The target is the bacterial protein ApaG: MPSSRAVTRGVVVEVESAFSEAHSEPAQGNWFFLYTIRITNEGDEPVQLISRHWIITDGSGGEEEVRGPGVVGKQPVLSPGESFEYTSGCPLTTTVGSMRGTYQMITSEGESFEAQVAPFTLSLPYALN

The starting binder is: RRLTRAERRRHREAVERAMRRLFRDALAAGFEVLHMTILPARGPRDPDDPDDDGSYGTSYLVEIDLRRR

The two are predicted to dock like this:
Amino acid sequence: MPSSRAVTRGVVVEVESAFSEAHSEPAQGNWFFLYTIRITNEGDEPVQLISRHWIITDGSGGEEEVRGPGVVGKQPVLSPGESFEYTSGCPLTTTVGSMRGTYQMITSEGESFEAQVAPFTLSLPYALN
Amino acid sequence: RRLTRAERRRHREAVERAMRRLFRDALAAGFEVLHMTILPARGPRDPDDPDDDGSYGTSYLVEIDLRRR
């Protein structure tokens, strides 16, 4: 399974992605990918996820972005040692692509920083002809 | 390449079908769906196309928040 991991100031962002045949429509050119993100605060102070920024690249090389407050309708606060996990889907019209991005985090002292999401691949599990 | 209005509509409809199936599958697998939405992506602005303001793109994200029953 494609995956990625990055650490920014103690905030660990881990991603696993998978092609979902059940939610795809290959004959119509619709390819659906699921990805699950686990965000863990391994630092020593509370942080809050404020917003996300995604950069999506499809198989044609086009880049698109999503910005928005929170994730899944939440702005979780992570105490030291806490994790937050959620799943999202990325429908593409190509059989391959990638995502990367950041989460804007804020510390209990009000300092803002961007936790990195390392690039991860969205691809079929094997080649189709 | 910028999608036509019709192409964007068809893609959005496909995303909605996938989301409905995902919702059903999550329930069947014993999850409660706490949140589910579609987020449209925005493409980079083409400076040579005066009608392109960066609002149109070819992709979406589907966010889902699940809790096991």
């Amino acid at each position: 399974m494609p995956s990625s991991r990055a650490v920014t100031r103690g905030v660990v962002v881990e991603v696993e992605s998978a092609f979902s045949e059940a939610h795809s429509e290959p004959a119509q050119g619709n390819w659906f990918f699921l990805y699950t993100i686990r965000i863990t605060n391994e630092g020593d102070e509370p942080v809050q996820l404020i917003s996300r920024h995604w950069i999506i690249t499809d198989g044609s090389g086009g880049e698109e972005e999503v910005r928005g407050p929170g994730v899944v309708g939440k702005q979780p606060v992570l105490s030291p040692g806490e994790s937050f996990e959620y799943t999202s889907g990325c429908p593409l019209t190509t059989t391959v692509g990638s995502m990367r991005g950041t989460y804007q985090m804020i510390t209990s002292e009000g300092e803002s920083f961007e936790a990195q999401v390392a690039p991860f691949t969205l691809s079929l599990p094997y080649a189709l002809n | 390449r910028r999608l036509t209005r019709a192409e964007r509509r068809r893609h959005r409809e496909a995303v909605e079908r996938a989301m409905r199936r995902l919702f059903r599958d999550a329930l069947a697998a014993g999850f409660e769906v706490l949140h589910m939405t579609i987020l449209p992506a925005r493409g980079p602005r083409d400076p040579d196309d005066p009608d392109d303001d960066g609002s149109y793109g070819t992709s979406y994200l589907v966010e889902i928040d699940l809790r096991r029953r």

Every structure and binding effect described here is a computational prediction, not a measurement.

## Round 1

Suppose someone changes the binder's arginine 42 to lysine and threonine 58 to aspartate. Both sit in loops, where Arg42 pairs backbones with the target's Glu65 and Thr58 hydrogen-bonds to the target's Glu64 through backbone and side chain. Is that an upgrade for binding?

Yes, a predicted upgrade. The backbone bonds persist, but Asp58 loses the side-chain bond and brings a negative charge near Glu64, so the contacts do not explain the gain. This design becomes the parent, the running best on which later substitutions are made.

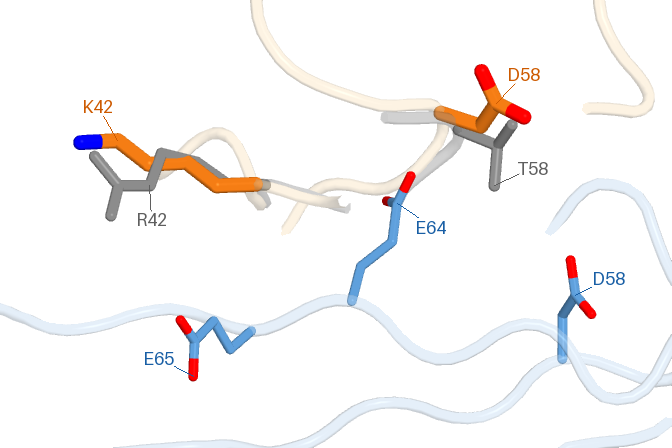
Arginine 42 to lysine and threonine 58 to aspartate, with old side chains gray, new ones orange and the target's own Asp58, Glu64 and Glu65 blue. Here and below, any dashes link polar atoms that lie close in one sampled model; the text goes by what most predictions agree on, which may be fewer bonds.

## Round 2

His35, on the binder's first strand, rests against the target's Val72. Is binding better after changing histidine 35 to valine, or not?

It is predicted to be far worse, and the parent stays. No reliable bound arrangement emerges. Valine may be too short to reach Val72.

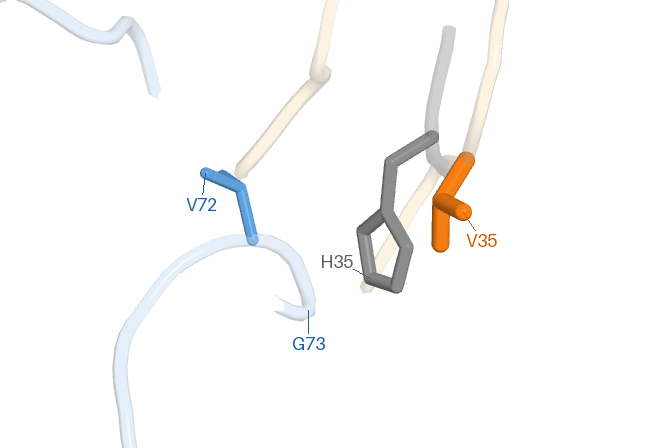
Histidine 35 to valine, overlaid on the parent's pose near the target's Val72 and Gly73.

## Round 3

Glu63, on the binder's second strand, forms a salt bridge with the target's Arg52. It also touches the target's Val72, as His35 does, and hydrogen-bonds to that valine's backbone. Does changing histidine 35 to tyrosine and glutamate 63 to valine do anything to binding?

Yes, it greatly weakens predicted binding, and neither is kept. The binder's placement becomes uncertain. Valine cannot supply glutamate's polar bonds, though the bulkier tyrosine could also be responsible.

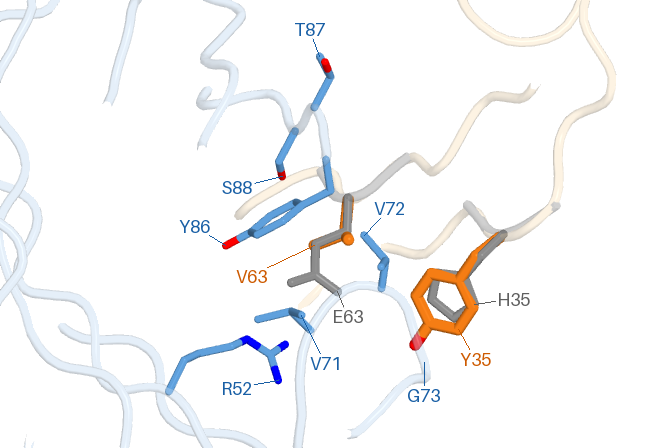
Histidine 35 to tyrosine and glutamate 63 to valine, with target residues including Arg52 and Val72.

## Round 4

Ser59, on the binder's second strand, hydrogen-bonds to the target's Glu64 through both backbone and hydroxyl. Is binding lower or higher after changing serine 59 to alanine?

Higher, as modelled, making this the new parent. Ala59 keeps the backbone bond and nestles against the target's Ile56 and Glu64. A small nonpolar group probably suits this spot better than a hydroxyl. The gain comes despite the binder's Arg21 and Ile64 losing contacts with the target's Ala22 and Thr87, respectively.

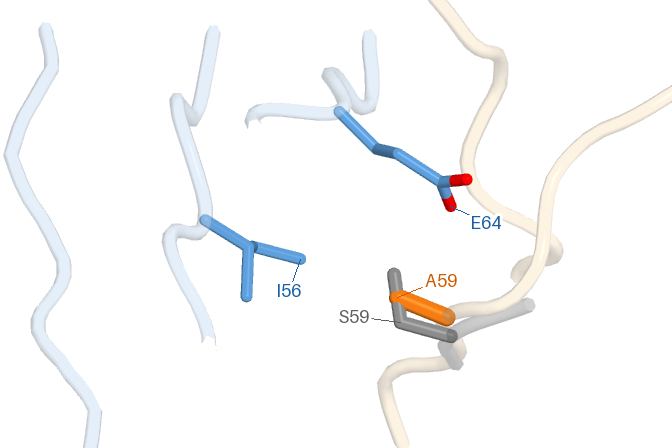
Serine 59 to alanine, beside the target's Ile56 and Glu64.

## Round 5

In the binder's loops, Leu3 has no lasting target contact and Gly57 only grazes the target's Glu64. Is this a worse binder than the parent after changing leucine 3 to tryptophan and glycine 57 to lysine?

Yes, it is expected to bind far worse, and both are dropped. No convincing complex forms. The loop may need glycine's flexibility, but the tryptophan's effect cannot be separated out.

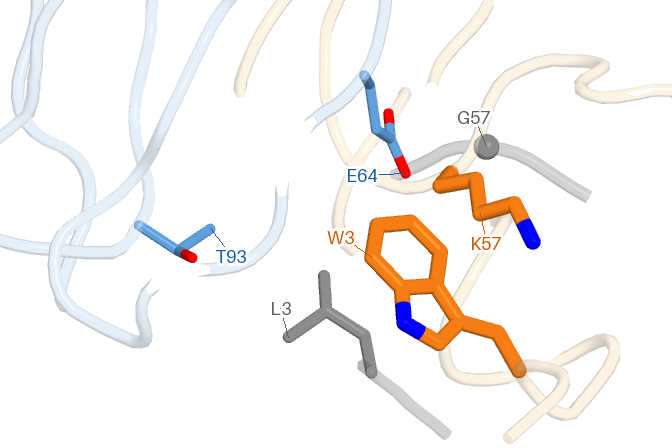
Leucine 3 to tryptophan and glycine 57 to lysine, overlaid on the parent's pose with the target's Glu64 and Thr93.

## Round 6

The binder's terminal Arg1 brushes the target's Ser60, while its helix residue His11 lies against the target's Pro91, Leu92 and Thr93. Does changing arginine 1 to glutamine and histidine 11 to phenylalanine compromise binding?

Yes, predicted binding is severely compromised, so the parent stands. The binder shifts, and neither new residue holds a steady contact. Its Asp58 and Ala59 lose their backbone bonds to the target's Glu64, and its Val62 leaves Pro91. Phenylalanine may fit histidine's site poorly, though this pair alone cannot show that.

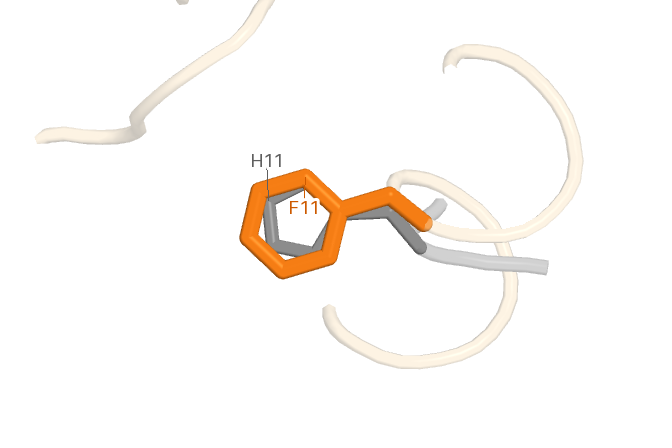
Histidine 11 to phenylalanine, with the parent overlaid on the new pose and no target residue near enough to draw.

## Round 7

The binder's helix residue Arg17 forms a salt bridge with the target's Glu25 and a hydrogen bond with its Gln28. On the binder's second strand, Asp65 touches the target's Val72 and pairs with its Lys74. Would changing arginine 17 to leucine and aspartate 65 to lysine be an upgrade?

No, a large predicted downgrade, and neither carries forward. The binder cannot be placed reliably. Removing two salt bridges while setting a positive charge beside Lys74 is a plausible cause.

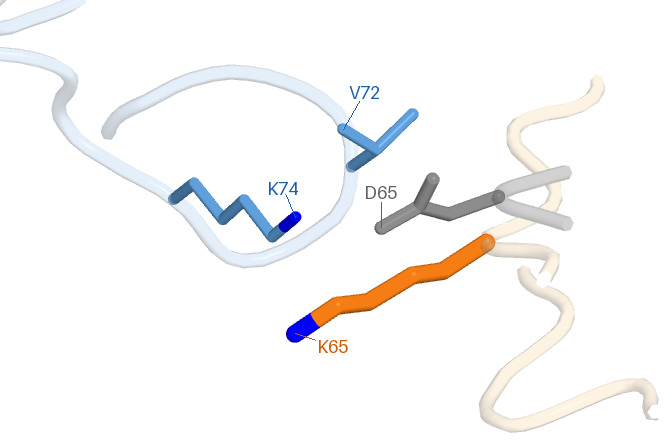
Aspartate 65 to lysine, overlaid on the parent's pose near the target's Val72 and Lys74.

## Round 8

The parent's His35 leans on the target's Val72. Is binding better after changing histidine 35 to methionine, or not?

No, it is computed to be far worse, and the parent is unchanged. With no trustworthy bound structure, contacts offer no explanation.

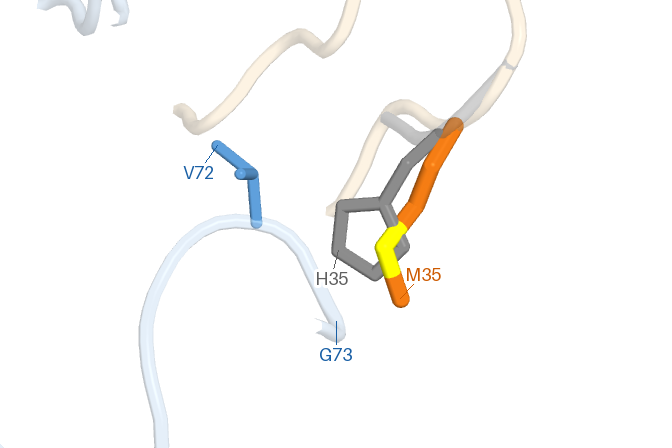
Histidine 35 to methionine, beside the target's Val72 and Gly73.

## Round 9

Along the binder's first strand, His35 meets the target's Val72 and Leu39 meets the target's Val66. Does changing histidine 35 to methionine together with leucine 39 to isoleucine do anything to binding?

Yes, it strengthens predicted binding, and both enter the parent. Each new residue keeps its predecessor's partner. The binder's Arg21 regains its bond to the target's Ala22, while the binder's Ile64 loses its backbone bond to the target's Thr87 and the binder's Asp65 leaves Val72.

Only Ile39 separates this design from round 8, so it makes the difference when Met35 is present. Isoleucine branches near the backbone and tends to favor strands, which may help, but the contacts do not explain the reversal.

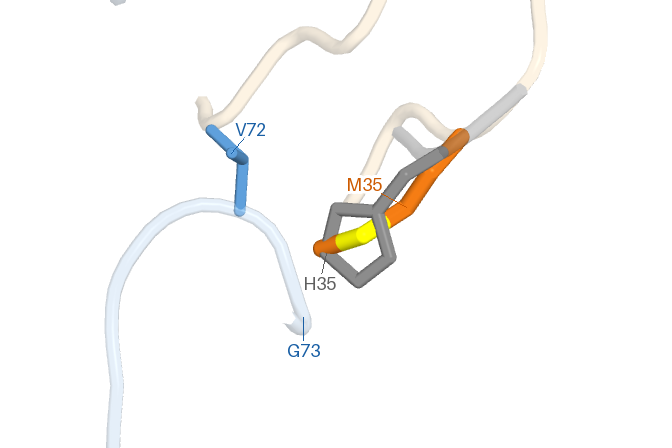
Histidine 35 to methionine in the double variant, with the target's Val72 and Gly73.

## Round 10

On the binder's second strand, Leu61 nestles among the target's Tyr35, Trp54, Ile56, Val66, Cys90 and Met99, while Glu63 engages the target's Arg52 and Val72. Is binding lower or higher after changing leucine 61 to valine and glutamate 63 to glutamine?

Much lower, by prediction, so both are discarded. No dependable pose is found. Valine probably underfills the hydrophobic pocket, and neutral glutamine cannot form the salt bridge; either could matter.

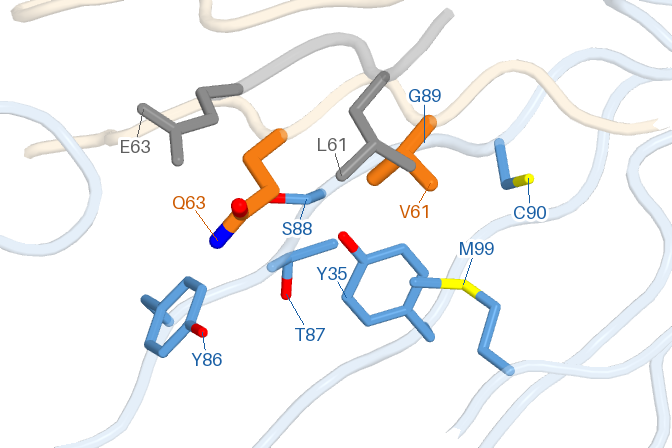
Leucine 61 to valine and glutamate 63 to glutamine, overlaid on the parent's pose with target residues including Tyr35, Cys90 and Met99.

## Round 11

Val15, on the binder's helix, sits against the target's Pro91. Does changing valine 15 to threonine make a worse binder than the parent?

Yes, it is predicted to bind worse, so valine stays. Thr15 still touches Pro91, but the binder's Val62 no longer does. New contacts elsewhere, including a hydrogen bond from the binder's His11 to Pro91's backbone, do not compensate. Proline's nonpolar ring likely prefers a methyl group to a hydroxyl.

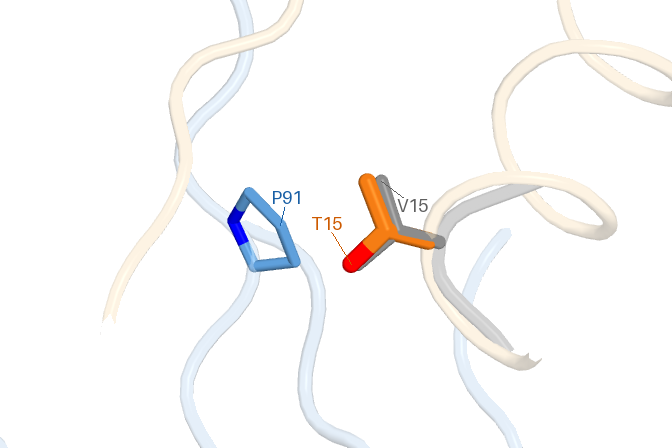
Valine 15 to threonine, beside the target's Pro91.

## Round 12

The binder's His11 contacts the target's Pro91 through Thr93, and the binder's Asp65 pairs with the target's Lys74. Does changing histidine 11 to tyrosine and aspartate 65 to isoleucine compromise binding?

Yes, modelled binding suffers badly, and the parent remains. The bound arrangement is unresolved. Tyrosine may crowd its site, while isoleucine forfeits the charge pairing.

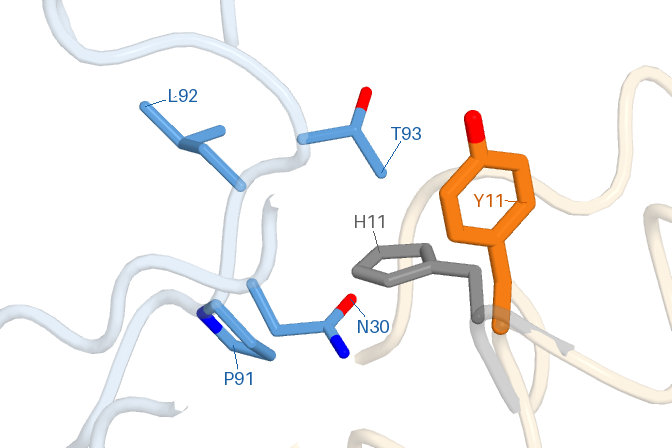
Histidine 11 to tyrosine, overlaid on the parent's pose with the target's Asn30, Pro91, Leu92 and Thr93.

## Round 13

Suppose someone changes the binder's arginine 21 to leucine and isoleucine 64 to asparagine. From the helix, Arg21 bonds to the target's Ala22 backbone, touches its His23 and pairs with its Glu25. From the second strand, Ile64 touches the target's Ser88. Is that an upgrade?

No, a steep predicted downgrade, and neither is retained. No clear docking emerges. Leucine cannot replace arginine's polar bonds, and asparagine may unsettle the strand.

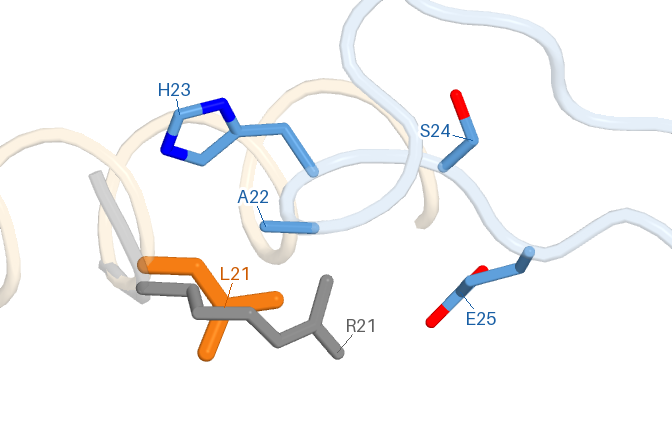
Arginine 21 to leucine, near the target's Ala22, His23, Ser24 and Glu25.

## Round 14

The binder's His11 lies along the target's Pro91 through Thr93, and its loop residue Lys42 pairs backbones with the target's Glu65. Is binding better after changing histidine 11 to glutamine and lysine 42 to asparagine, or not?

It is expected to be far worse, so the parent holds. The binder's position is left in doubt. Since Lys42 binds through its backbone, losing histidine's ring seems the likelier cause, though neither substitution is tested alone.

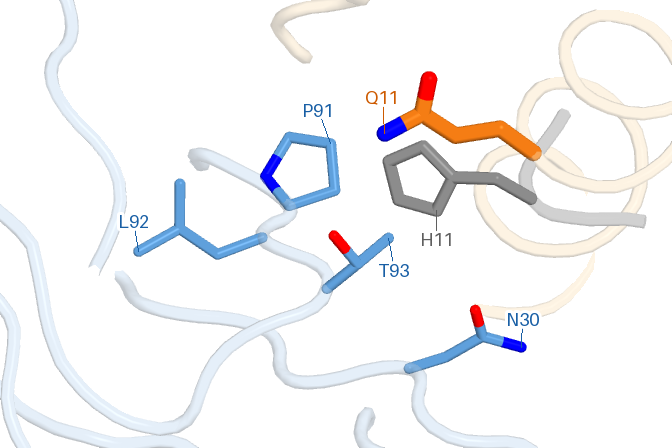
Histidine 11 to glutamine, with the target's Asn30, Pro91, Leu92 and Thr93.

## Round 15

In the parent, His11 touches the target's Pro91, Leu92 and Thr93. Does changing only histidine 11 to phenylalanine do anything to binding?

Yes, it sharply weakens predicted binding, and histidine stays. No credible complex results. This substitution could therefore account for round 6 by itself. The site apparently favors histidine's compact, polar ring.

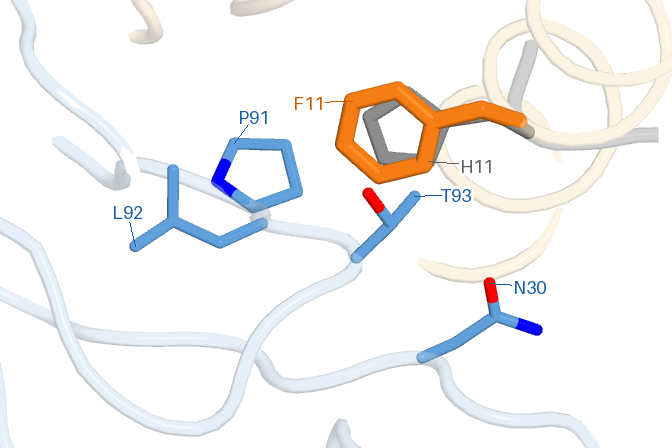
Histidine 11 to phenylalanine, overlaid on the parent's pose with the target's Asn30, Pro91, Leu92 and Thr93.

## Round 16

The binder's Arg1 skims the target's Ser60, and its helix residue Ala14 abuts the target's Asn30. Is binding lower or higher after changing arginine 1 to lysine and alanine 14 to methionine?

Lower, as computed, and neither is adopted. Lys1 remains peripheral. Met14 touches both Asn30 and Gln28 on the target, but the binder's His11 loses the target's Leu92, suggesting that the extra bulk nudges the helix.

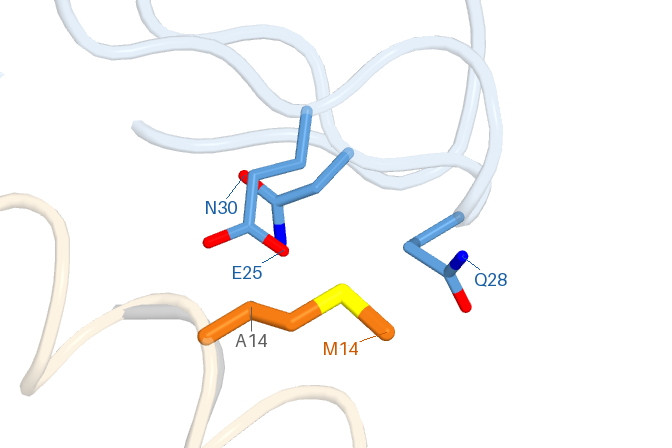
Alanine 14 to methionine, near the target's Glu25, Gln28 and Asn30.

## What ApaG wants

The best design comes from round 9, carries Met35, Ile39, Lys42, Asp58 and Ala59, and is predicted to bind far better than the start, with a confidently modelled interface: RRLTRAERRRHREAVERAMRRLFRDALAAGFEVLMMTIIPAKGPRDPDDPDDDGSYGDAYLVEIDLRRR

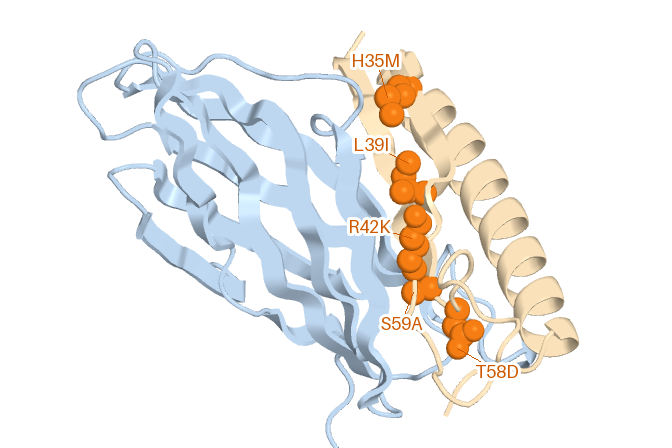
The final complex, with the target pale blue, the binder pale orange and side chains that differ from the start as orange spheres.

The predictions favor a binder strand with small, nonpolar Ala59 against the target's Ile56, Leu61 in the hydrophobic pocket, and Val62 pairing backbones with the target's Gly89. That strand's acidic Glu63 and Asp65 meet the target's Arg52 and Lys74.

On the binder's helix, they favor His11 and nonpolar Val15 by the target's Pro91, probably a small residue at 14, and Arg17 and Arg21 facing the target's Glu25. The binder's Met35 is favored only alongside Ile39, and its Lys42 and Asp58 are supported only as a pair.

The predictions argue against replacing the binder's His11, making position 15 polar, or putting valine or methionine at 35 alone. They also discourage shrinking Leu61 or removing salt bridges, though that evidence comes entirely from paired substitutions.